The site on PA4608, a cyclic di-GMP-binding protein of Pseudomonas aeruginosa, posed a problem of mixed chemistry. Its strands placed hydrophobic side chains and polar backbone groups beside both acidic and basic residues, so a binder had to cover greasy surface without stranding a charge.

Target sequence: MSDQHDERRRFHRIAFDADSEILQGERRWEVLLHDVSLHGILVGQPQDWNGDPQRPFEARLYLGLDVLIRMEISLAWARDGLLGFECQHIDLDSISHLRRLVELNLGDEELLERELALLVSAHDD

Starting antibody Fv: VH: EVQLVESGGGLVQPGGSLRLSCAASGFTFSSSGMNWVRQAPGKGLEWVSWIDRDGDSTYYADSVKGRFTISRDNAKNSLSLQMNSLRDEDTAVYYCARERFTITRWGLDVWGQGTTVTVSS VL: DIQMTQSPSSVSASVGDRVTITCRASQGIGKNVAWYQQKPGKAPKFLIYADGSFQSGVPSRFSGSGSGTDFTLTISSLQPEDFATYYCLQGFDDPVTFGGGTKVEIK

Co-folded model of the target and the binder:
Amino acid sequence: MSDQHDERRRFHRIAFDADSEILQGERRWEVLLHDVSLHGILVGQPQDWNGDPQRPFEARLYLGLDVLIRMEISLAWARDGLLGFECQHIDLDSISHLRRLVELNLGDEELLERELALLVSAHDD
Amino acid sequence: EVQLVESGGGLVQPGGSLRLSCAASGFTFSSSGMNWVRQAPGKGLEWVSWIDRDGDSTYYADSVKGRFTISRDNAKNSLSLQMNSLRDEDTAVYYCARERFTITRWGLDVWGQGTTVTVSS
Amino acid sequence: DIQMTQSPSSVSASVGDRVTITCRASQGIGKNVAWYQQKPGKAPKFLIYADGSFQSGVPSRFSGSGSGTDFTLTISSLQPEDFATYYCLQGFDDPVTFGGGTKVEIK
């Protein structure tokens, strides 16, 4: 059992224990977080999902210690209990928190900086 | 190398049944959803059915719903399509294809070479 | 169901020509379109996503663009091996649907 394995296990507990929700207008849904990156968020489809796929959503990730990540997102795809959302806009405070979350998940600061740069780019490598 | 190999195609009369198989290798089969896509002679591609990685959820095109059953055996790395009550319009080459997605994209990244089903009286 | 209207249905072109194939979705689907190449007698092969991301072994003369409802696959300089039929696929929502195909013929 390695130190990297133990750190990853701790990160999993923190990330997946975080309260997560998707909002659209007055509607909101508690969701299970499956994955997050600087480009979007993957969540489990909530019970009674009826979001309008043609209008934007907001994601809110509550990471404890009053840390909140907010993203303006649009639905990218939906299949079999999963919803994939593309990030359209994210404020500076949320980018800081997301950067740290992704850094802890990836374990590679250089990869994180590349992901951050892609938020303003039209292409992925 | 990731490979998908279909088998079980053949000639069958209308109203008959046929079972197609797809053998997968070179990847963790149980981690991917799987699809059947067909192509009638001289026609375009038509999606037929999907099954999730665990086999717990399935989805079918309206044209085959109630007649076709998709299934998988993750211990044997095999995908199946049971086709019942076959009709002339089911004549096609049948491909299995692997689902691939990221957070923001979904597609079919690997295809088999196909197996031919001919339904004719 | 989301309809994918692909045009042209066929095109005859010479080696070196620029070929443009379009696909239009019946509703907004973001960027979630994939392009496939099918040579005669062969299985379809994944080429690229609509925005050109995730290219694996695909020649640089192929490029994709588009968002919302209108999507384009471009072959910048047609080669003899590009003779094939091309399909778009929307992966946005069930049932996933293909365009009708574009047959590219070499003069």

All structures and binding outcomes here were computed by a predictive model, and none was measured. Binder residues carry H: for the heavy chain or L: for the light chain, target residues have no prefix, and numbering is sequential along each chain.

## Candidate 1

Introduced into the starting binder, H:F101->P/L:D94->N was a predicted setback for binding. H:F101 in CDR-H3 had rested against W77 and L82, and L:D94 in CDR-L3 had formed a salt bridge with R79. The changes removed an aromatic ring and a charge, but the new complex could not be placed reliably, so the cause stayed open. The start remained the working design.

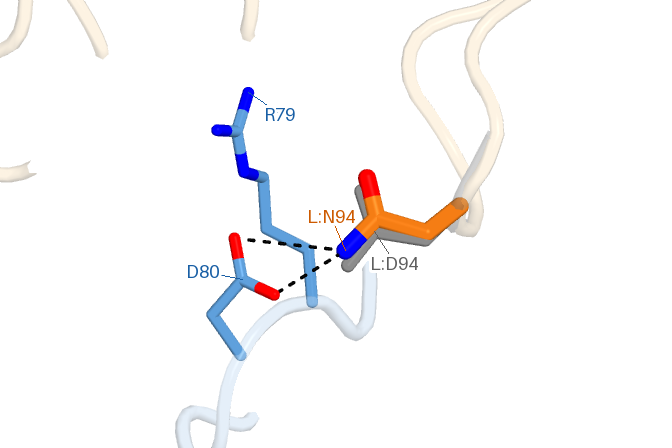
L:D94->N near R79 and D80, with the old binder laid onto the new pose, the old side chain gray, the new one orange and target residues blue. Throughout, dashed lines are the polar contacts of just the one model drawn; the text goes by what most predictions agree on, which may be fewer bonds.

## Candidate 2

The model said H:T104->L/L:D93->T strengthened the interface. In CDR-H3, threonine had contacted E86, and the longer leucine also reached H39, while H:I103 lost contact with L42. Position L:93 in CDR-L3 shed a negative charge but only grazed A78, as before. Neither change could be credited alone, and both entered the working design.

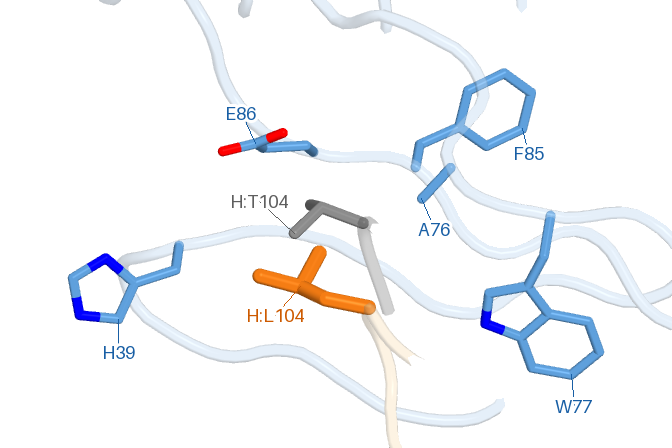
H:T104->L beside H39, W77 and E86.

## Candidate 3

With L:N32->L in place, predicted binding fell sharply. This CDR-L1 asparagine had hydrogen-bonded to the backbone of A76, which a leucine side chain cannot do. No dependable pose emerged, but losing that bond was a plausible cause. L:N32 stayed.

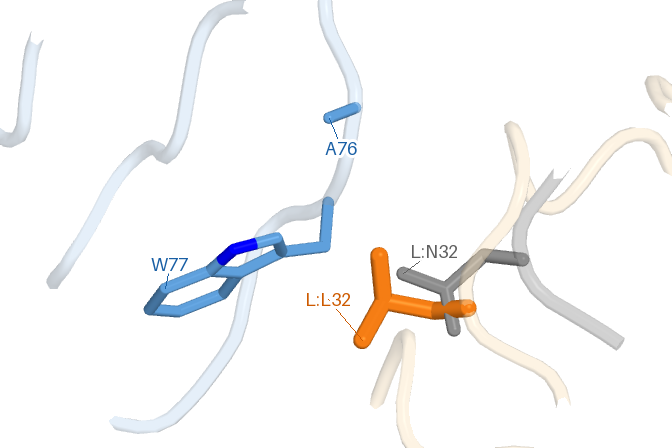
L:N32->L beside A76 and W77.

## Candidate 4

Introduced together, H:F101->W/H:L104->I set predicted binding back. Tryptophan kept W77, lost L82 and reached F11 and L42, while isoleucine retained H39 and E86. Elsewhere, H:S31 and H:E99 gained hydrogen bonds to R8. The larger ring or isoleucine's branching near the backbone may have fitted less well, and neither change was kept.

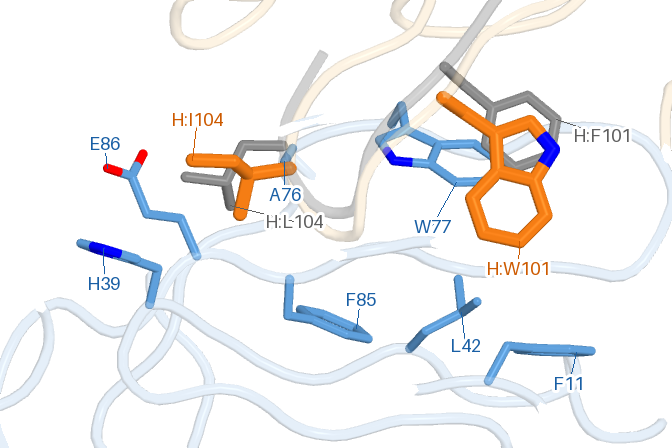
H:F101->W/H:L104->I among F11, H39, L42, W77 and E86.

## Candidate 5

The model said H:T28->D left the interface about as strong as before. This CDR-H1 position went from having no stable partner to brushing Q4. H:S31 and H:R53 picked up contacts along R8 to R10, while L:D94 lost its packing against R79. The rearrangement brought no clear benefit and was not adopted.

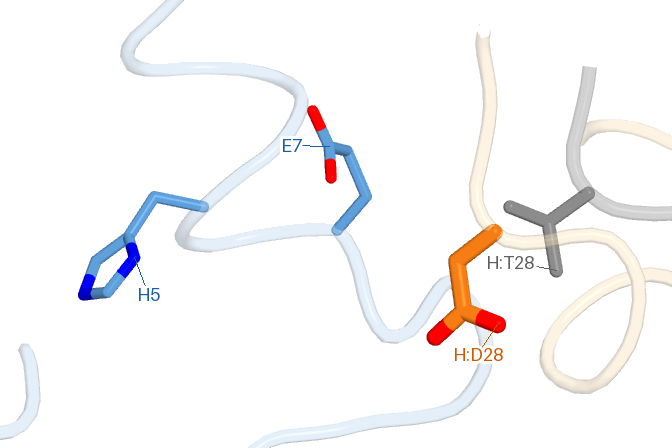
H:T28->D near H5 and E7.

## Candidate 6

With H:R105->Y in place, predicted binding rose. Both arginine and tyrosine only skimmed W77 from this CDR-H3 position, so the contacts did not explain the gain. A neutral aromatic ring may have supported the loop's shape better. The change joined the working design.

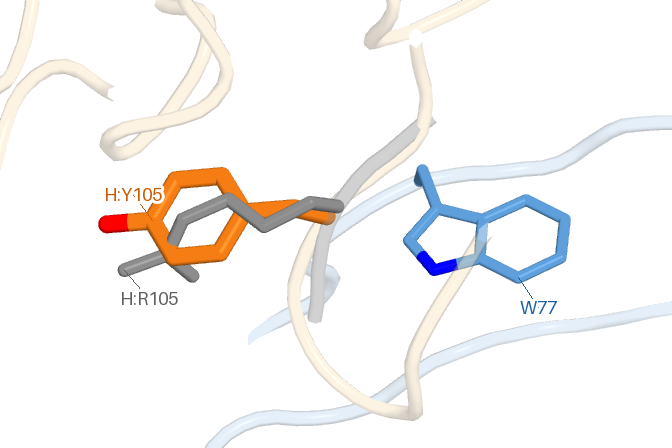
H:R105->Y next to W77.

## Candidate 7

Introduced into this binder, H:F101->Y was a slight predicted improvement. Tyrosine preserved phenylalanine's contacts with W77 and L82 and added L42. A ring of nearly the same shape, lengthened by a hydroxyl, apparently covered this hydrophobic patch a little more fully. It was carried forward.

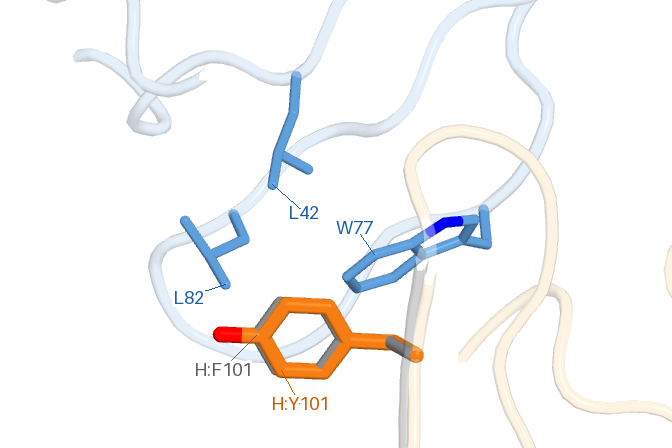
H:F101->Y with L42, W77 and L82, the old binder laid onto the new pose.

## Candidate 8

According to the model, H:D54->N/L:G30->T left interface strength about unchanged. Position H:54 in CDR-H2 had no lasting contact in either form, while the new CDR-L1 threonine hydrogen-bonded to the backbone of L75, and H:Y101 to that of M1. D80 gained a salt bridge with H:R53 but also approached the like-charged H:E99, so gains and costs may have cancelled. The pair was set aside.

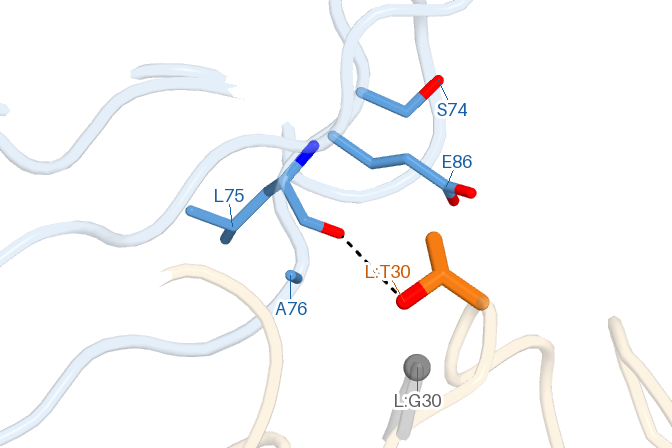
L:G30->T near S74, L75, A76 and E86.

## Candidate 9

With H:R53->K/H:L104->T in place, predicted binding slipped slightly. Neither arginine nor lysine at H:53 in CDR-H2 engaged the target steadily. Threonine kept E86 but gave up H39, the L42 contact passed from H:Y101 to H:I103, and H:E99 gained a salt bridge with R79. The small loss could not be assigned to either change, and the working design stood.

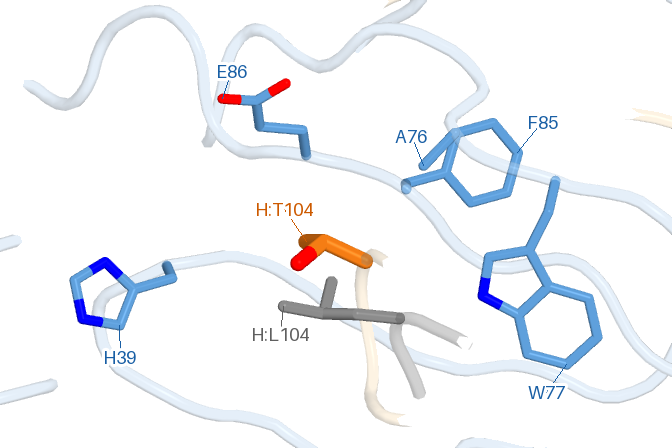
H:L104->T beside H39, F85 and E86.

## Candidate 10

Introduced as a pair, H:I103->Y/L:K31->H was a large setback for predicted binding. The CDR-H3 isoleucine had nestled against D35, V36, S37, G40 and I41. Tyrosine lost D35 through S37, reaching F11, H39 and E86 and hydrogen-bonding to D3 and the F85 backbone. In CDR-L1, histidine replaced lysine's salt bridge to E86 with a hydrogen bond. Either the displaced packing or the lost charge pair could have been responsible, and both changes were dropped.

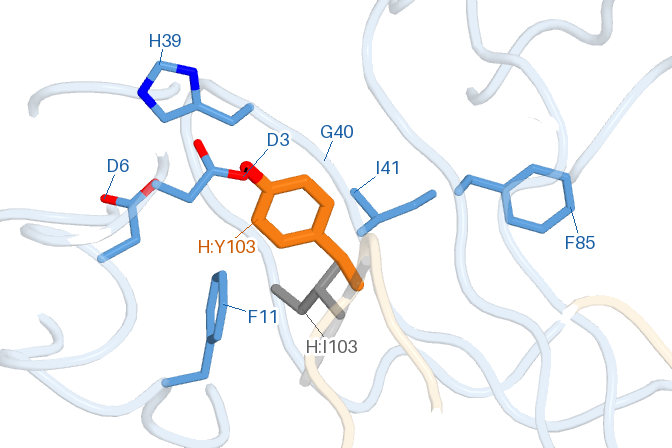
H:I103->Y among D3, F11, H39, G40, I41 and F85.

## Candidate 11

The model said H:Y105->T weakened the interface. Contact with W77 remained marginal, but H:Y101 lost L42 and L:K31 lost its salt bridge to E86, although H:E99 gained one to R79. Since tyrosine outperformed both arginine and threonine, its ring may have helped indirectly by positioning its neighbours. H:Y105 was retained.

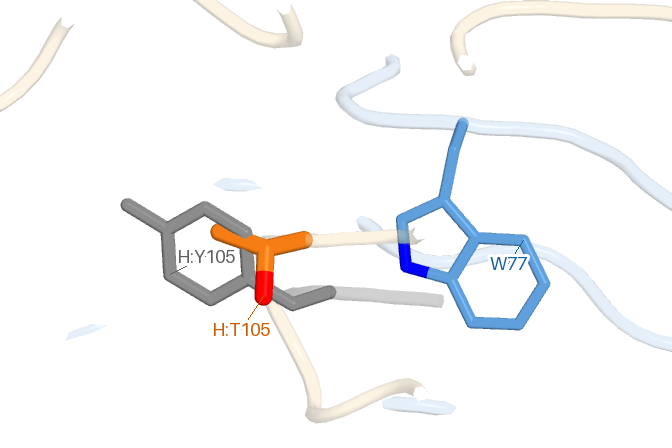
H:Y105->T next to W77.

## Candidate 12

With H:T102->V/L:T93->I in place, predicted binding fell steeply. Valine in CDR-H3 kept the backbone hydrogen bond to W77 and touched M1, while L:93 exchanged its faint A78 contact for a backbone hydrogen bond to R79. D80 paired with H:R53 but also pressed against the acidic H:E99. That repulsion or the loss of the threonine hydroxyls may have mattered, though the contacts did not explain so large a drop. Both threonines stayed.

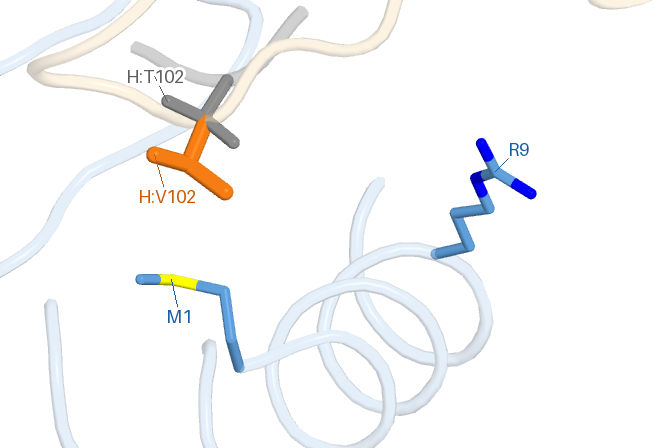
H:T102->V near M1 and R9.

## Candidate 13

Introduced alone, H:I103->H was a major predicted setback. Histidine kept G40, I41 and the backbone bond to W77, and added hydrogen bonds to S37 and the backbones of H39, G40 and F85. Like tyrosine, however, it lost the close packing along D35 through S37. This suggested that extra polar bonds could not replace a well-fitted aliphatic side chain, and H:I103 remained.

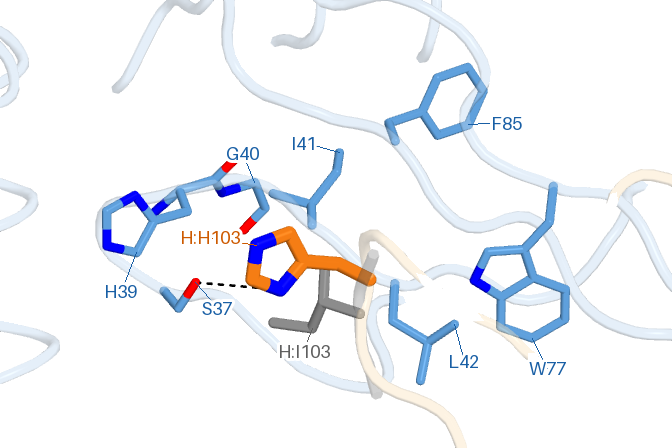
H:I103->H among S37, H39, G40, I41, W77 and F85.

## Candidate 14

In the model, L:K31->Y weakened the interface. Tyrosine still lay against E86 but could not form lysine's salt bridge. New contacts elsewhere, including a salt bridge from H:R100 to E7, apparently did not make up for the missing positive charge. Lysine was kept.

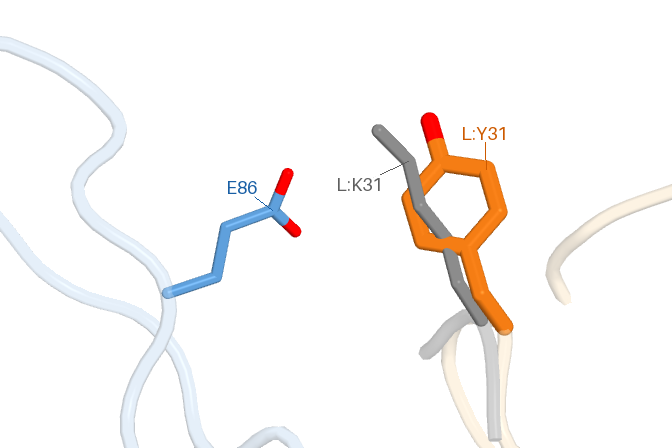
L:K31->Y beside E86.

## Candidate 15

With H:L104->T in place, predicted binding stayed about level. Threonine again kept E86 and lost H39, and L42 again switched from H:Y101 to H:I103. The H39 contact therefore seemed dispensable in this background, and the gain in candidate 2 may have owed more to L:D93->T, which was never tested alone. The working design was unchanged.

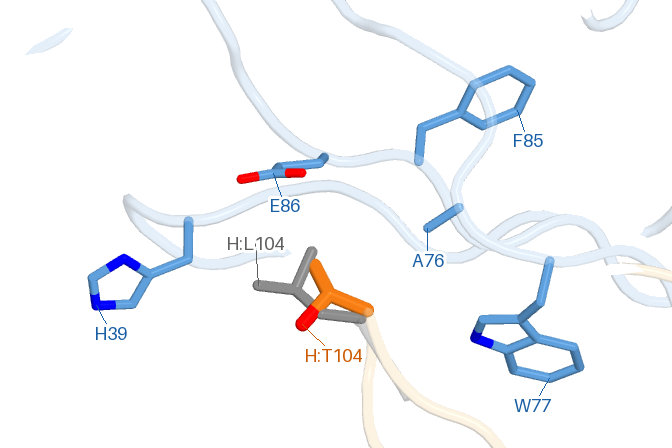
H:L104->T with H39, A76, W77, F85 and E86.

## The final design

The best design was candidate 7, carrying H:F101->Y/H:T104->L/H:R105->Y/L:D93->T. It was predicted to bind far better than the start, although confidence in its modelled interface was only moderate.

Final sequence: VH: EVQLVESGGGLVQPGGSLRLSCAASGFTFSSSGMNWVRQAPGKGLEWVSWIDRDGDSTYYADSVKGRFTISRDNAKNSLSLQMNSLRDEDTAVYYCARERYTILYWGLDVWGQGTTVTVSS VL: DIQMTQSPSSVSASVGDRVTITCRASQGIGKNVAWYQQKPGKAPKFLIYADGSFQSGVPSRFSGSGSGTDFTLTISSLQPEDFATYYCLQGFTDPVTFGGGTKVEIK

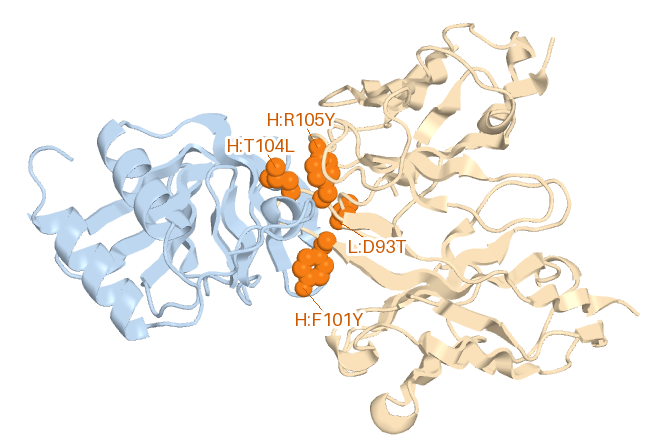
The whole final complex, with the target pale blue, the binder pale orange and side chains that differ from the start as orange spheres.

## What the target wanted

The predictions favored a largely hydrophobic CDR-H3 laid against the target's strands. They preferred aliphatic isoleucine at H:103 against D35 to S37, G40 and I41, and tyrosine, narrowly over phenylalanine, at H:101 against L42, W77 and L82. Tyrosine also did best at H:105 despite scant contact, while H:104 accepted leucine or threonine. Backbone hydrogen bonds tied H:T102 and H:I103 to W77. The aromatics H:W50, H:W106 and L:F92 covered the stretch from L75 to D80 but were never varied.

Around that core, the predictions favored matched polar partners: a positive L:K31 for E86, the amide of L:N32 for the A76 backbone and, less certainly, an acidic L:D94 for R79. They argued against removing those partners, placing a polar ring at H:103, or making H:102 and L:93 hydrophobic together. New contacts with the target's N-terminal segment never came with a predicted gain.